Researcher: The target is an archaeal cupin domain protein. What site does our nanobody face?

Modeller: A hydrophobic patch on the strands, bordered by loops rich in glutamate. All the structures and outcomes here are computed predictions, untested by experiment.

Researcher: The target sequence is: MRKMVVVDPEKIEWEAVKELPEGAWIKMLSIDEETGAFSALFKFDKGFHEPRHNHPSDHDIVIRTGKLVDAEGKEVKKGMFFFAPAGEEHGPFDAPDECVFYAYFNGPAF

The starting binder, numbered sequentially rather than by an antibody scheme, is: QVQLVESGGGLVQAEGSLRLSCLVSGDPYTLFLVGWYRQAPGKQREFVARIIGDDDIRYADSVRGRFTISKDNSKKTLYLQMGSLQPEDTAVYYCRLLRLRDYWGQGTQVTVSS

This is the structural model for those sequences.
């Protein structure tokens, strides 16, 4: 079970997400040692294309800055919420400008 | 590819000491959740010790006071200093890195003789 934490993301450096194409970054905020569930900030550089994919875990995201645009042109903009259950294909998504979002995964992302 | 490689295992007499190392290679993340687990023959893998972030350290009751976990983020290396070793500590010791994916090393054998 995770401990209560207060984390200042400004004191964390962005690290590249190795499992994604170049241009995706992460700041890990908290993690559950037993399940692998975690909270993090993600950043997609301007022009980043996230391929169609799935995850082994459910995930919630809330857009903090910028937006994600799906193949049909539907936007997930600042303040909007997106959820995908484990195993469900989603995307592709494009970030026309730099996009920062908070994500919670109820287990490992990969 | 991220790989975890343990070293420092071997044969040691009871009451002896060993220091295990785990090198994380292949362009690894910062060592956020890292730990040591062990598996004796015929038993399930069990928790030994782990670090989350910089200073959140936990030990299994069976090793508290005898083992010390530490890490060096600049070298991407996790350590386990094992003291006052007993035959019951005989096991294959595995290092673990947990971030977006759960990574495990191949293990290193520790054998403690009477």
């Amino acid at each position: 079970m995770r401990k209560m934490v207060v984390v200042d993301p400004e004191k964390i450096e962005w690290e590249a997400v190795k499992e994604l194409p170049e241009g995706a970054w992460i700041k890990m905020l908290s993690i559950d040692e037993e399940t692998g569930a975690f909270s993090a900030l993600f950043k997609f550089d301007k022009g980043f294309h996230e391929p169609r994919h799935n995850h082994p875990s459910d995930h919630d995201i809330v857009i903090r800055t910028g937006k994600l645009v799906d193949a049909e042109g539907k936007e997930v903009k600042k303040g909007m919420f997106f959820f995908a259950p484990a195993g469900e294909e989603h995307g592709p998504f494009d970030a026309p400008d730099e996009c920062v979002f908070y994500a919670y995964f109820n287990g490992p992302a990969f | 590819q991220v790989q975890l490689v343990e070293s420092g295992g071997g044969l040691v007499q009871a009451e002896g000491s060993l220091r295990l190392s785990c090198l994380v290679s292949g362009d690894p993340y910062t060592l956020f959740l890292v730990g040591w687990y062990r598996q004796a023959p015929g038993k399930q893998r069990e928790f030994v010790a782990r670090i989350i972030g910089d200073d959140d350290i936990r030990y299994a009751d069976s090793v508290r006071g005898r083992f010390t976990i530490s890490k060096d983020n600049s070298k991407k290396t996790l350590y386990l200093q094992m003291g006052s070793l007993q035959p019951e500590d005989t096991a294959v010791y595995y290092c673990r890195l947990l971030r977006l994916r759960d990574y495990w090393g191949q293990g290193t054998q520790v054998t403690v003789s009477s």

In its CDR3, Leu98 touches target Ile31, Glu33 and Gly36, while Arg99 pairs with target Glu15 and touches Met28. Does changing leucine 98 to isoleucine and arginine 99 to leucine sacrifice predicted binding strength?

Modeller: No, predicted strength is about preserved, and the start remains our working design. Ile98 keeps only target Ile31, and Leu99 only target Met28, suggesting the Glu15 salt bridge is dispensable.

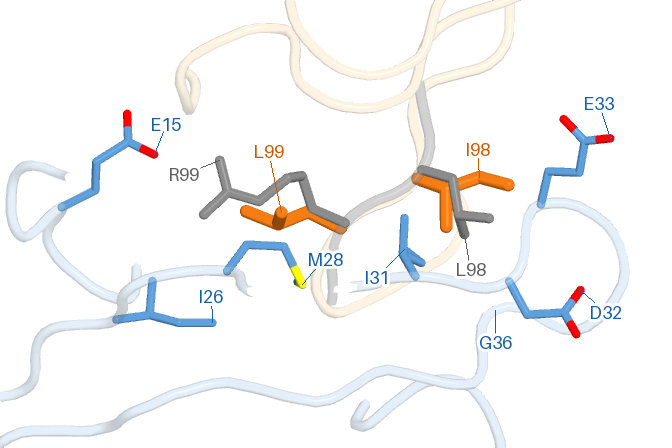
Leucine 98 to isoleucine and arginine 99 to leucine, with old side chains gray, new ones orange, and target residues including Glu15, Met28 and Ile31 blue. The close-ups each come from a single predicted structure, whose polar contacts are dashed; some don't hold up in repeat predictions, and the text doesn't count them.

Researcher: Tyr29 in CDR1 hydrogen-bonds to target Lys18 and Glu19. Leu100 in CDR3 nestles among target Ile26, Phe38, Ala109 and Phe110. Does tyrosine 29 to phenylalanine with leucine 100 to phenylalanine improve or spoil binding?

Modeller: It tends to spoil predicted binding, and no reliable pose emerges. The missing hydroxyl or the added bulk could be responsible.

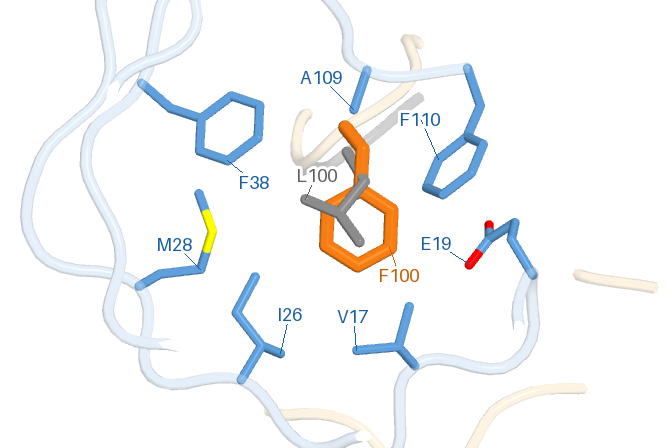
Leucine 100 to phenylalanine, near target Ile26, Phe38 and Phe110.

Researcher: Ile52 in CDR2 has no steady contact, whereas Leu98 rests against target Ile31. Is complex formation favoured by isoleucine 52 to valine with leucine 98 to methionine?

Modeller: Disfavoured, in the prediction. The binder's placement becomes uncertain, so contacts cannot explain why.

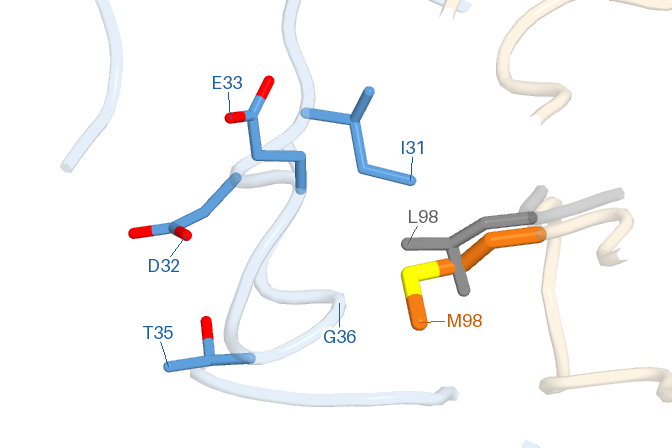
Leucine 98 to methionine, near target Ile31, Glu33 and Gly36.

Researcher: Phe32 in CDR1 lies against target Met28 and Ile31. Does phenylalanine 32 to threonine with isoleucine 52 to glutamate sacrifice predicted strength?

Modeller: Yes, predicted strength falls. Thr32 loses those contacts, and CDR1 loses hydrogen bonds to target Glu15 and Lys18. Glu52 pairs with target Lys3 but sits beside target Glu33, which may repel it.

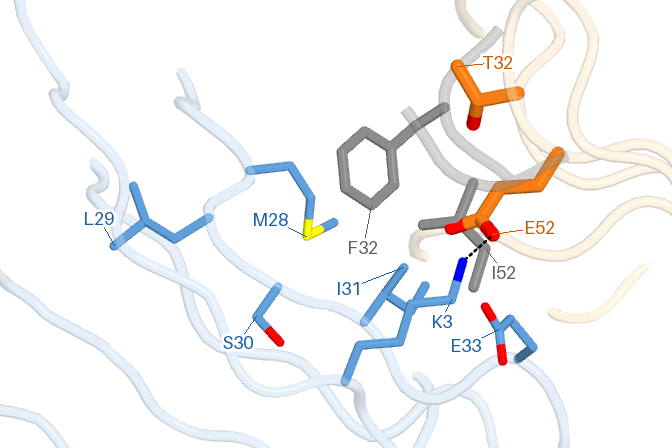
Phenylalanine 32 to threonine and isoleucine 52 to glutamate, near target Lys3, Met28 and Glu33.

Researcher: Returning to the hydrogen-bonding Tyr29 and the tucked-in Leu100, does tyrosine 29 to methionine with leucine 100 to arginine help or spoil binding?

Modeller: It is predicted to spoil it badly, leaving no dependable pose. Methionine lacks the hydroxyl, and arginine brings charge to a hydrophobic spot; either could hurt.

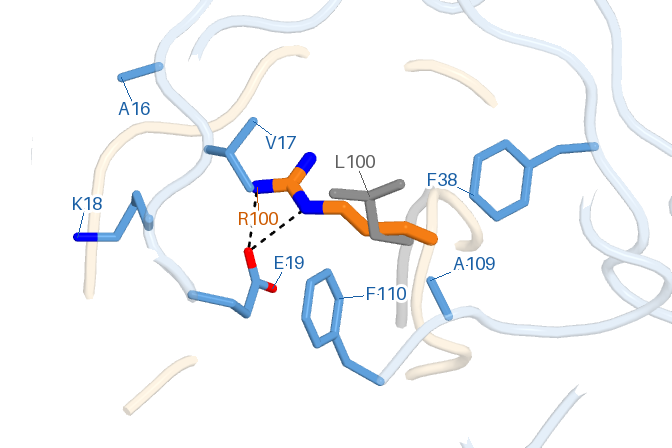
Leucine 100 to arginine, near target Glu19, Phe38 and Phe110.

Researcher: Is the complex favoured by arginine 99 to tyrosine alone, replacing the side chain that meets target Glu15 and Met28?

Modeller: Favoured, as modelled, and this mutant becomes the working design. Tyr99 hydrogen-bonds to target Glu15 and still touches Met28. Its ring probably suits this boundary between polar and hydrophobic surface.

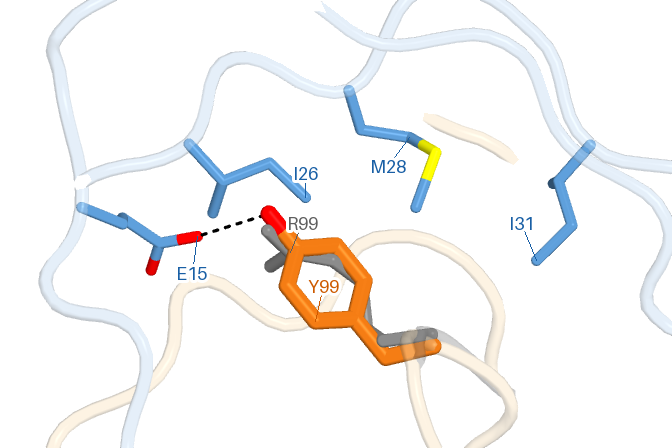
Arginine 99 to tyrosine, near target Glu15 and Met28.

Researcher: Leu33 in CDR1 touches target Ile31 and Glu33. Does leucine 33 to tyrosine cost predicted strength?

Modeller: No, predicted strength is about level, so the mutation is not kept. Tyr33 gains a hydrogen bond to target Glu33 but leaves Ile31, perhaps an even trade.

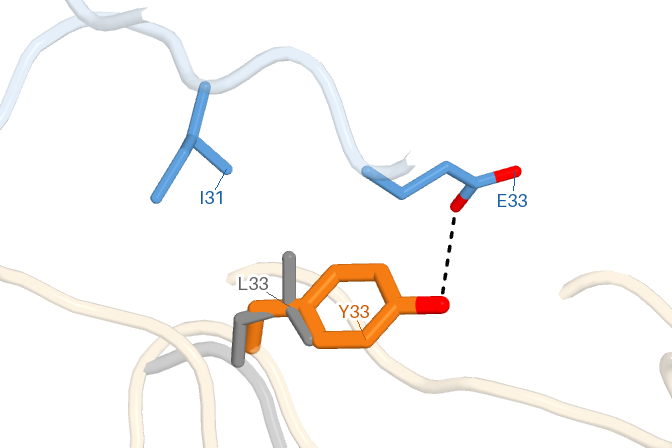
Leucine 33 to tyrosine, near target Ile31 and Glu33.

Researcher: Val34 in CDR1 has no steady contact, and Ile52 now grazes target Glu33. Does valine 34 to methionine with isoleucine 52 to arginine improve or spoil binding?

Modeller: It improves predicted binding, and both mutations are carried forward. Arg52 forms a salt bridge with target Glu33, and binder Arg96 gains a hydrogen bond to the backbone of target Glu34, though some CDR1 contacts go. Met34 stays off the target. Charge pairing may explain the gain, but neither mutation is tested alone.

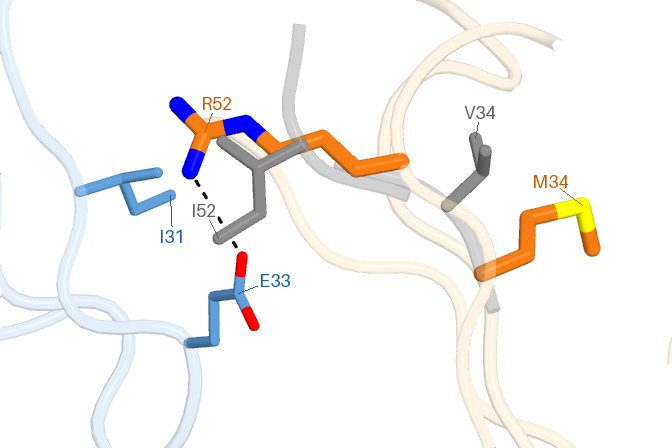
Valine 34 to methionine and isoleucine 52 to arginine, with target Ile31 and Glu33.

Researcher: In CDR1, Pro28 makes a backbone hydrogen bond to target Lys18, and Phe32 no longer has a steady partner. Is the complex favoured by proline 28 to arginine with phenylalanine 32 to aspartate?

Modeller: Favoured, by prediction, and both join the working design. Arg28 only brushes target Glu15 and Lys18, and Asp32 has no lasting contact. The benefit may be indirect, as binder Asp27, Thr30 and Leu33 regain contacts with target Lys18, Glu15 and Ile31, respectively.

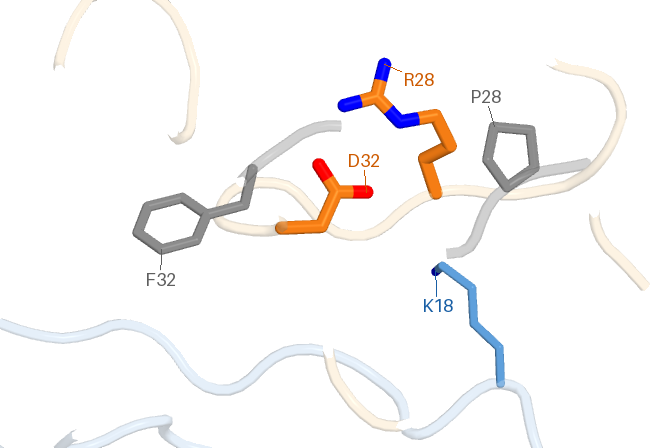
Proline 28 to arginine and phenylalanine 32 to aspartate, with target Lys18.

Researcher: With Asp27 against target Lys18 and Leu33 against target Ile31 and Glu33, does aspartate 27 to asparagine with leucine 33 to proline sacrifice predicted strength?

Modeller: Yes, the predicted loss is large. Asn27 still touches target Lys18, but Pro33 scarcely reaches its partners, and binder Leu98 leaves target Ile31. Proline may distort the backbone as well as removing packing.

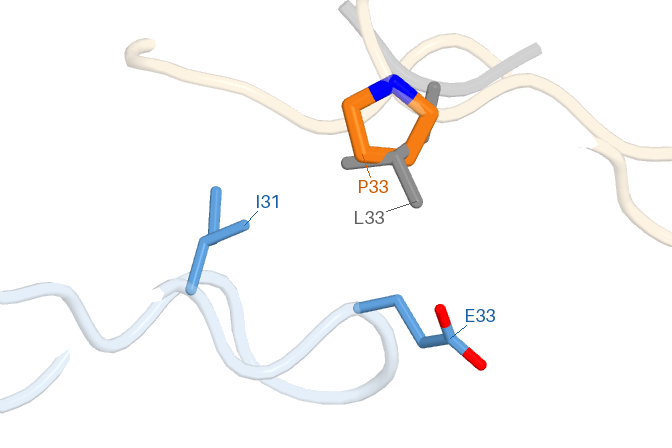
Leucine 33 to proline, near target Ile31 and Glu33.

Researcher: Arg58 in CDR2 sits near the similarly charged target Lys3. Does arginine 58 to lysine improve or spoil binding?

Modeller: It seems to do neither in the prediction, so Arg58 stays. Lys58 avoids target Lys3 and grazes Glu33, suggesting the repulsion matters little.

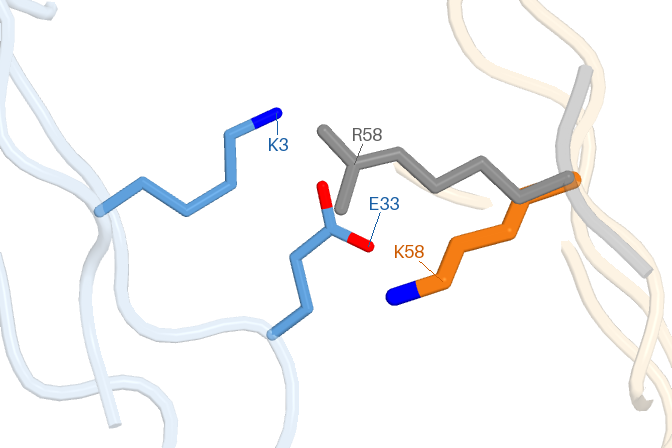
Arginine 58 to lysine, near target Lys3 and Glu33.

Researcher: Arg28 brushes target Glu15 and Lys18, and Leu98 meets target Ile31, Glu33 and Gly36. Is the complex favoured by arginine 28 to aspartate with leucine 98 to lysine?

Modeller: Strongly disfavoured, as computed, with no trustworthy pose. Burying lysine's charge could be costly, as could the charge reversal in CDR1.

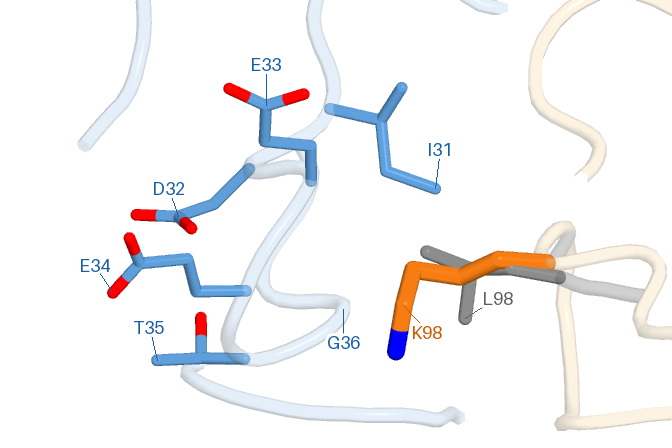
Leucine 98 to lysine, near target Ile31, Glu33 and Gly36.

Researcher: Tyr29 now lies along target Glu15, Val17 and Lys18, hydrogen-bonding to the Lys18 backbone and Glu19. Does tyrosine 29 to phenylalanine alone sacrifice predicted strength?

Modeller: Yes, predicted strength drops sharply. Phe29 has no steady contact, and binder Thr30 loses its hydrogen bonds to target Glu15. Only the hydroxyl is removed, so it probably anchors this loop.

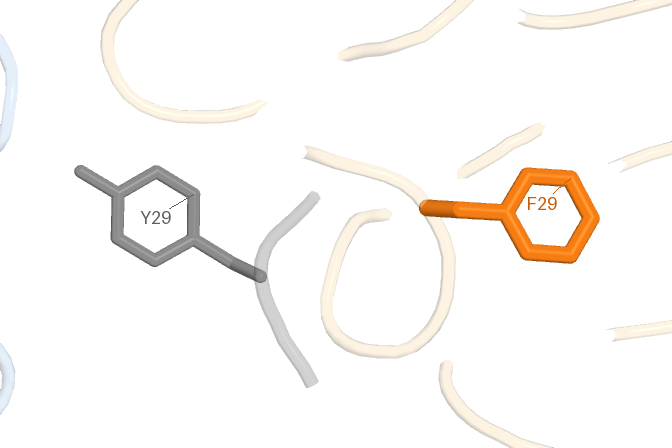
Tyrosine 29 to phenylalanine, with the old binder laid onto the new pose and no target residue close enough to draw.

Researcher: Leu33 touches target Ile31 and Glu33, and Arg50 in CDR2 pairs with that glutamate. Does leucine 33 to isoleucine with arginine 50 to lysine help or spoil binding?

Modeller: Neither, it seems from the prediction, and the working design stands. Both replacements keep those contacts, probably because their chemistry is similar, while contacts elsewhere come and go.

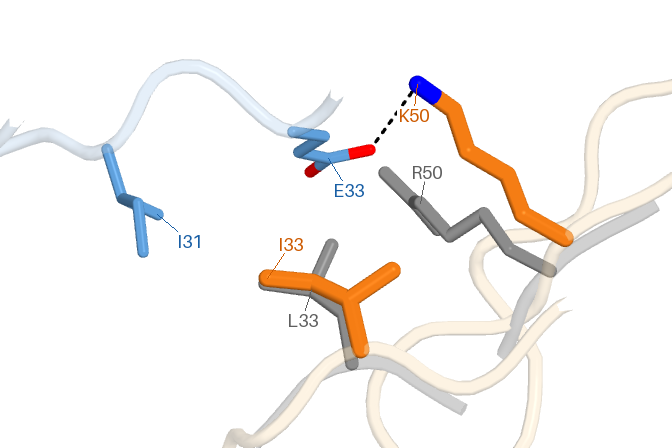
Leucine 33 to isoleucine and arginine 50 to lysine, near target Ile31 and Glu33.

Researcher: Arg101 in CDR3 forms a salt bridge with target Glu19 and touches Phe110, while Arg28 only skims the target. Is the complex favoured by arginine 28 to aspartate with arginine 101 to tyrosine?

Modeller: It is predicted to be strongly disfavoured. Asp28 gains a backbone hydrogen bond to target Lys18, but Tyr101 merely touches target Glu19, and binder Tyr29 loses some packing. Both mutations remove positive charge near an acidic loop, which may explain the loss.

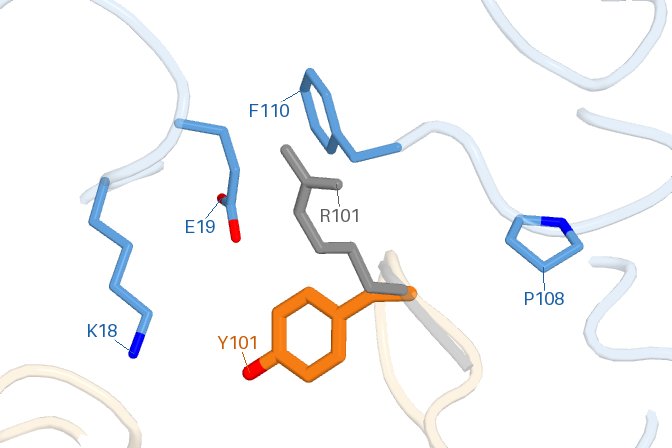
Arginine 101 to tyrosine, near target Glu19 and Phe110.

Researcher: Arg96 in CDR3 hydrogen-bonds to the backbone of target Glu33 and Glu34, near where Leu33 meets target Ile31. Does leucine 33 to phenylalanine with arginine 96 to isoleucine sacrifice predicted strength?

Modeller: Yes, much of the predicted strength goes, and the pose is uncertain. Isoleucine's side chain cannot donate those hydrogen bonds, a plausible cause, though Phe33 may contribute.

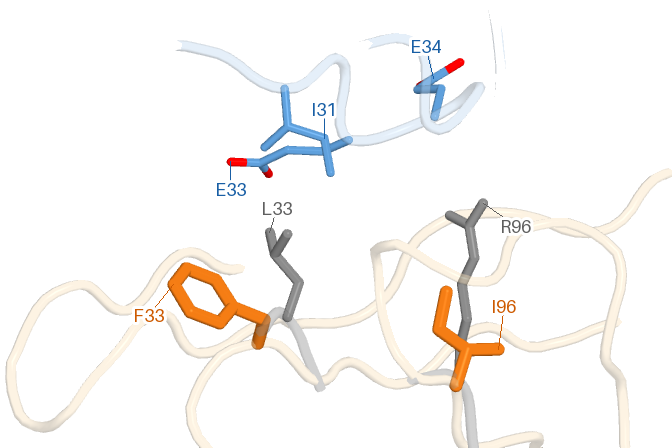
Leucine 33 to phenylalanine and arginine 96 to isoleucine, laid onto the earlier design's pose, near target Ile31, Glu33 and Glu34.

Researcher: Tyr29 touches target Glu15 and bonds to Glu19. Does tyrosine 29 to lysine improve or spoil binding?

Modeller: It greatly spoils predicted binding. Lys29 finds no steady partner, and binder Thr30 again loses target Glu15. Opposite charge apparently cannot replace a ring with a well-placed hydroxyl.

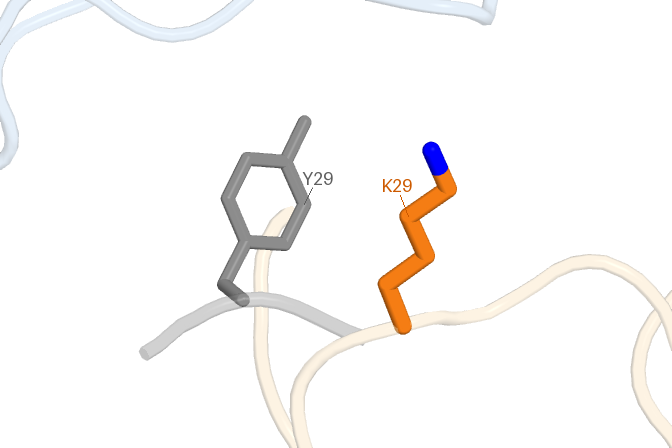
Tyrosine 29 to lysine, with the old binder laid onto the new pose and no target residue close enough to draw.

Researcher: Leu33 contacts target Ile31 and Glu33, and Tyr99 rests on target Met28. Is the complex favoured by leucine 33 to serine with tyrosine 99 to asparagine?

Modeller: Heavily disfavoured, as modelled. Ser33 hydrogen-bonds to target Glu33 but leaves Ile31, while Asn99 leaves target Met28 and only grazes Ile31. These small polar residues probably cover the hydrophobic patch poorly.

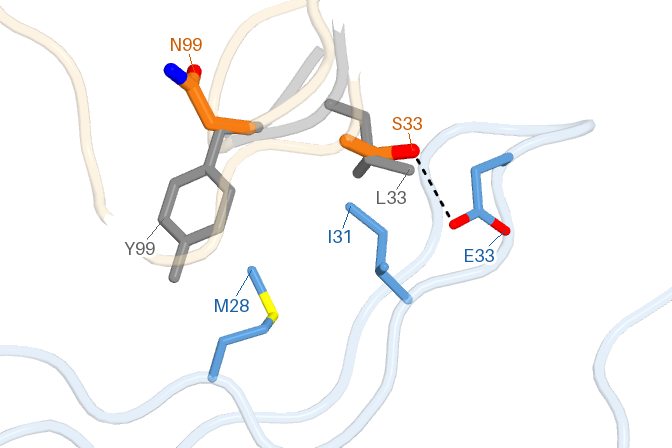
Leucine 33 to serine and tyrosine 99 to asparagine, near target Met28, Ile31 and Glu33.

Researcher: Does leucine 98 to tyrosine, at the contact with target Ile31, Glu33 and Gly36, sacrifice predicted strength?

Modeller: Yes, predicted strength falls steeply. Tyr98 touches target Ile31, Gly36 and Pro108 and hydrogen-bonds to the Gly36 backbone, but binder Asp27 and Tyr29 lose packing. The larger ring may shift the binder at CDR1's expense.

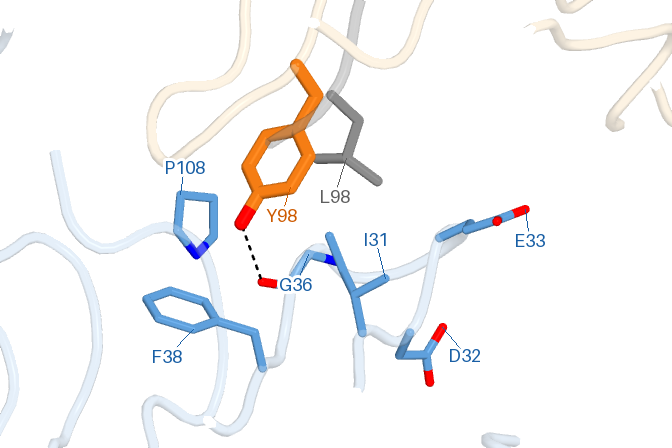
Leucine 98 to tyrosine, near target Ile31, Gly36 and Pro108.

Researcher: Which design comes out best overall?

Modeller: The one combining proline 28 to arginine, phenylalanine 32 to aspartate, valine 34 to methionine, isoleucine 52 to arginine and arginine 99 to tyrosine. It is predicted to be far better than the start, with a confidently modelled interface. Its sequence is: QVQLVESGGGLVQAEGSLRLSCLVSGDRYTLDLMGWYRQAPGKQREFVARIRGDDDIRYADSVRGRFTISKDNSKKTLYLQMGSLQPEDTAVYYCRLLYLRDYWGQGTQVTVSS

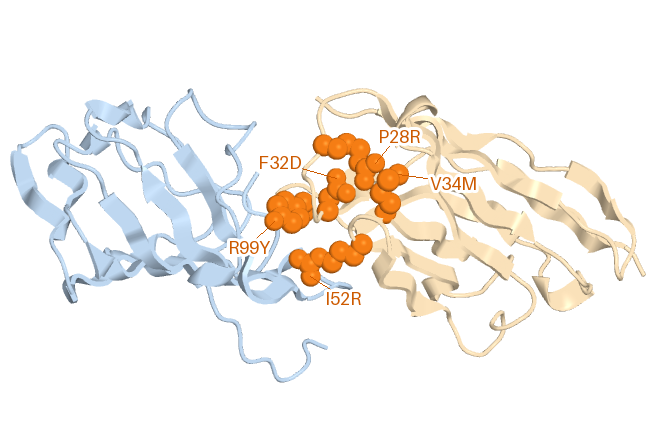
The whole final complex, with the target pale blue, the binder pale orange, and side chains that differ from the start as orange spheres.

Researcher: What does this target want from a binder?

Modeller: The predictions favour hydrophobic cover for the strands: Leu33 and Leu98 on target Ile31, Tyr99 on target Met28, and Leu100 on target Ile26 and Phe38, with its backbone bonded to target Ala109 and Phe110. Position 33 also tolerates isoleucine or tyrosine.

Around that patch, they favour Tyr29 and Thr30 hydrogen-bonding to the target loop from Glu15 to Glu19. Basic side chains suit the acidic loops: arginine or lysine at 50 for target Glu33, Arg96 for the nearby target backbone, and Arg101 for target Glu19. Positions 28, 32, 34 and 52 make no steady contact in the final complex, so their individual roles remain uncertain.

The clearest predicted things to avoid are losing the hydroxyl of Tyr29 and putting tyrosine at 98. Paired mutations also caution against charge at 98 or 100, small residues at 33 and 99, and replacing Arg96 or Arg101.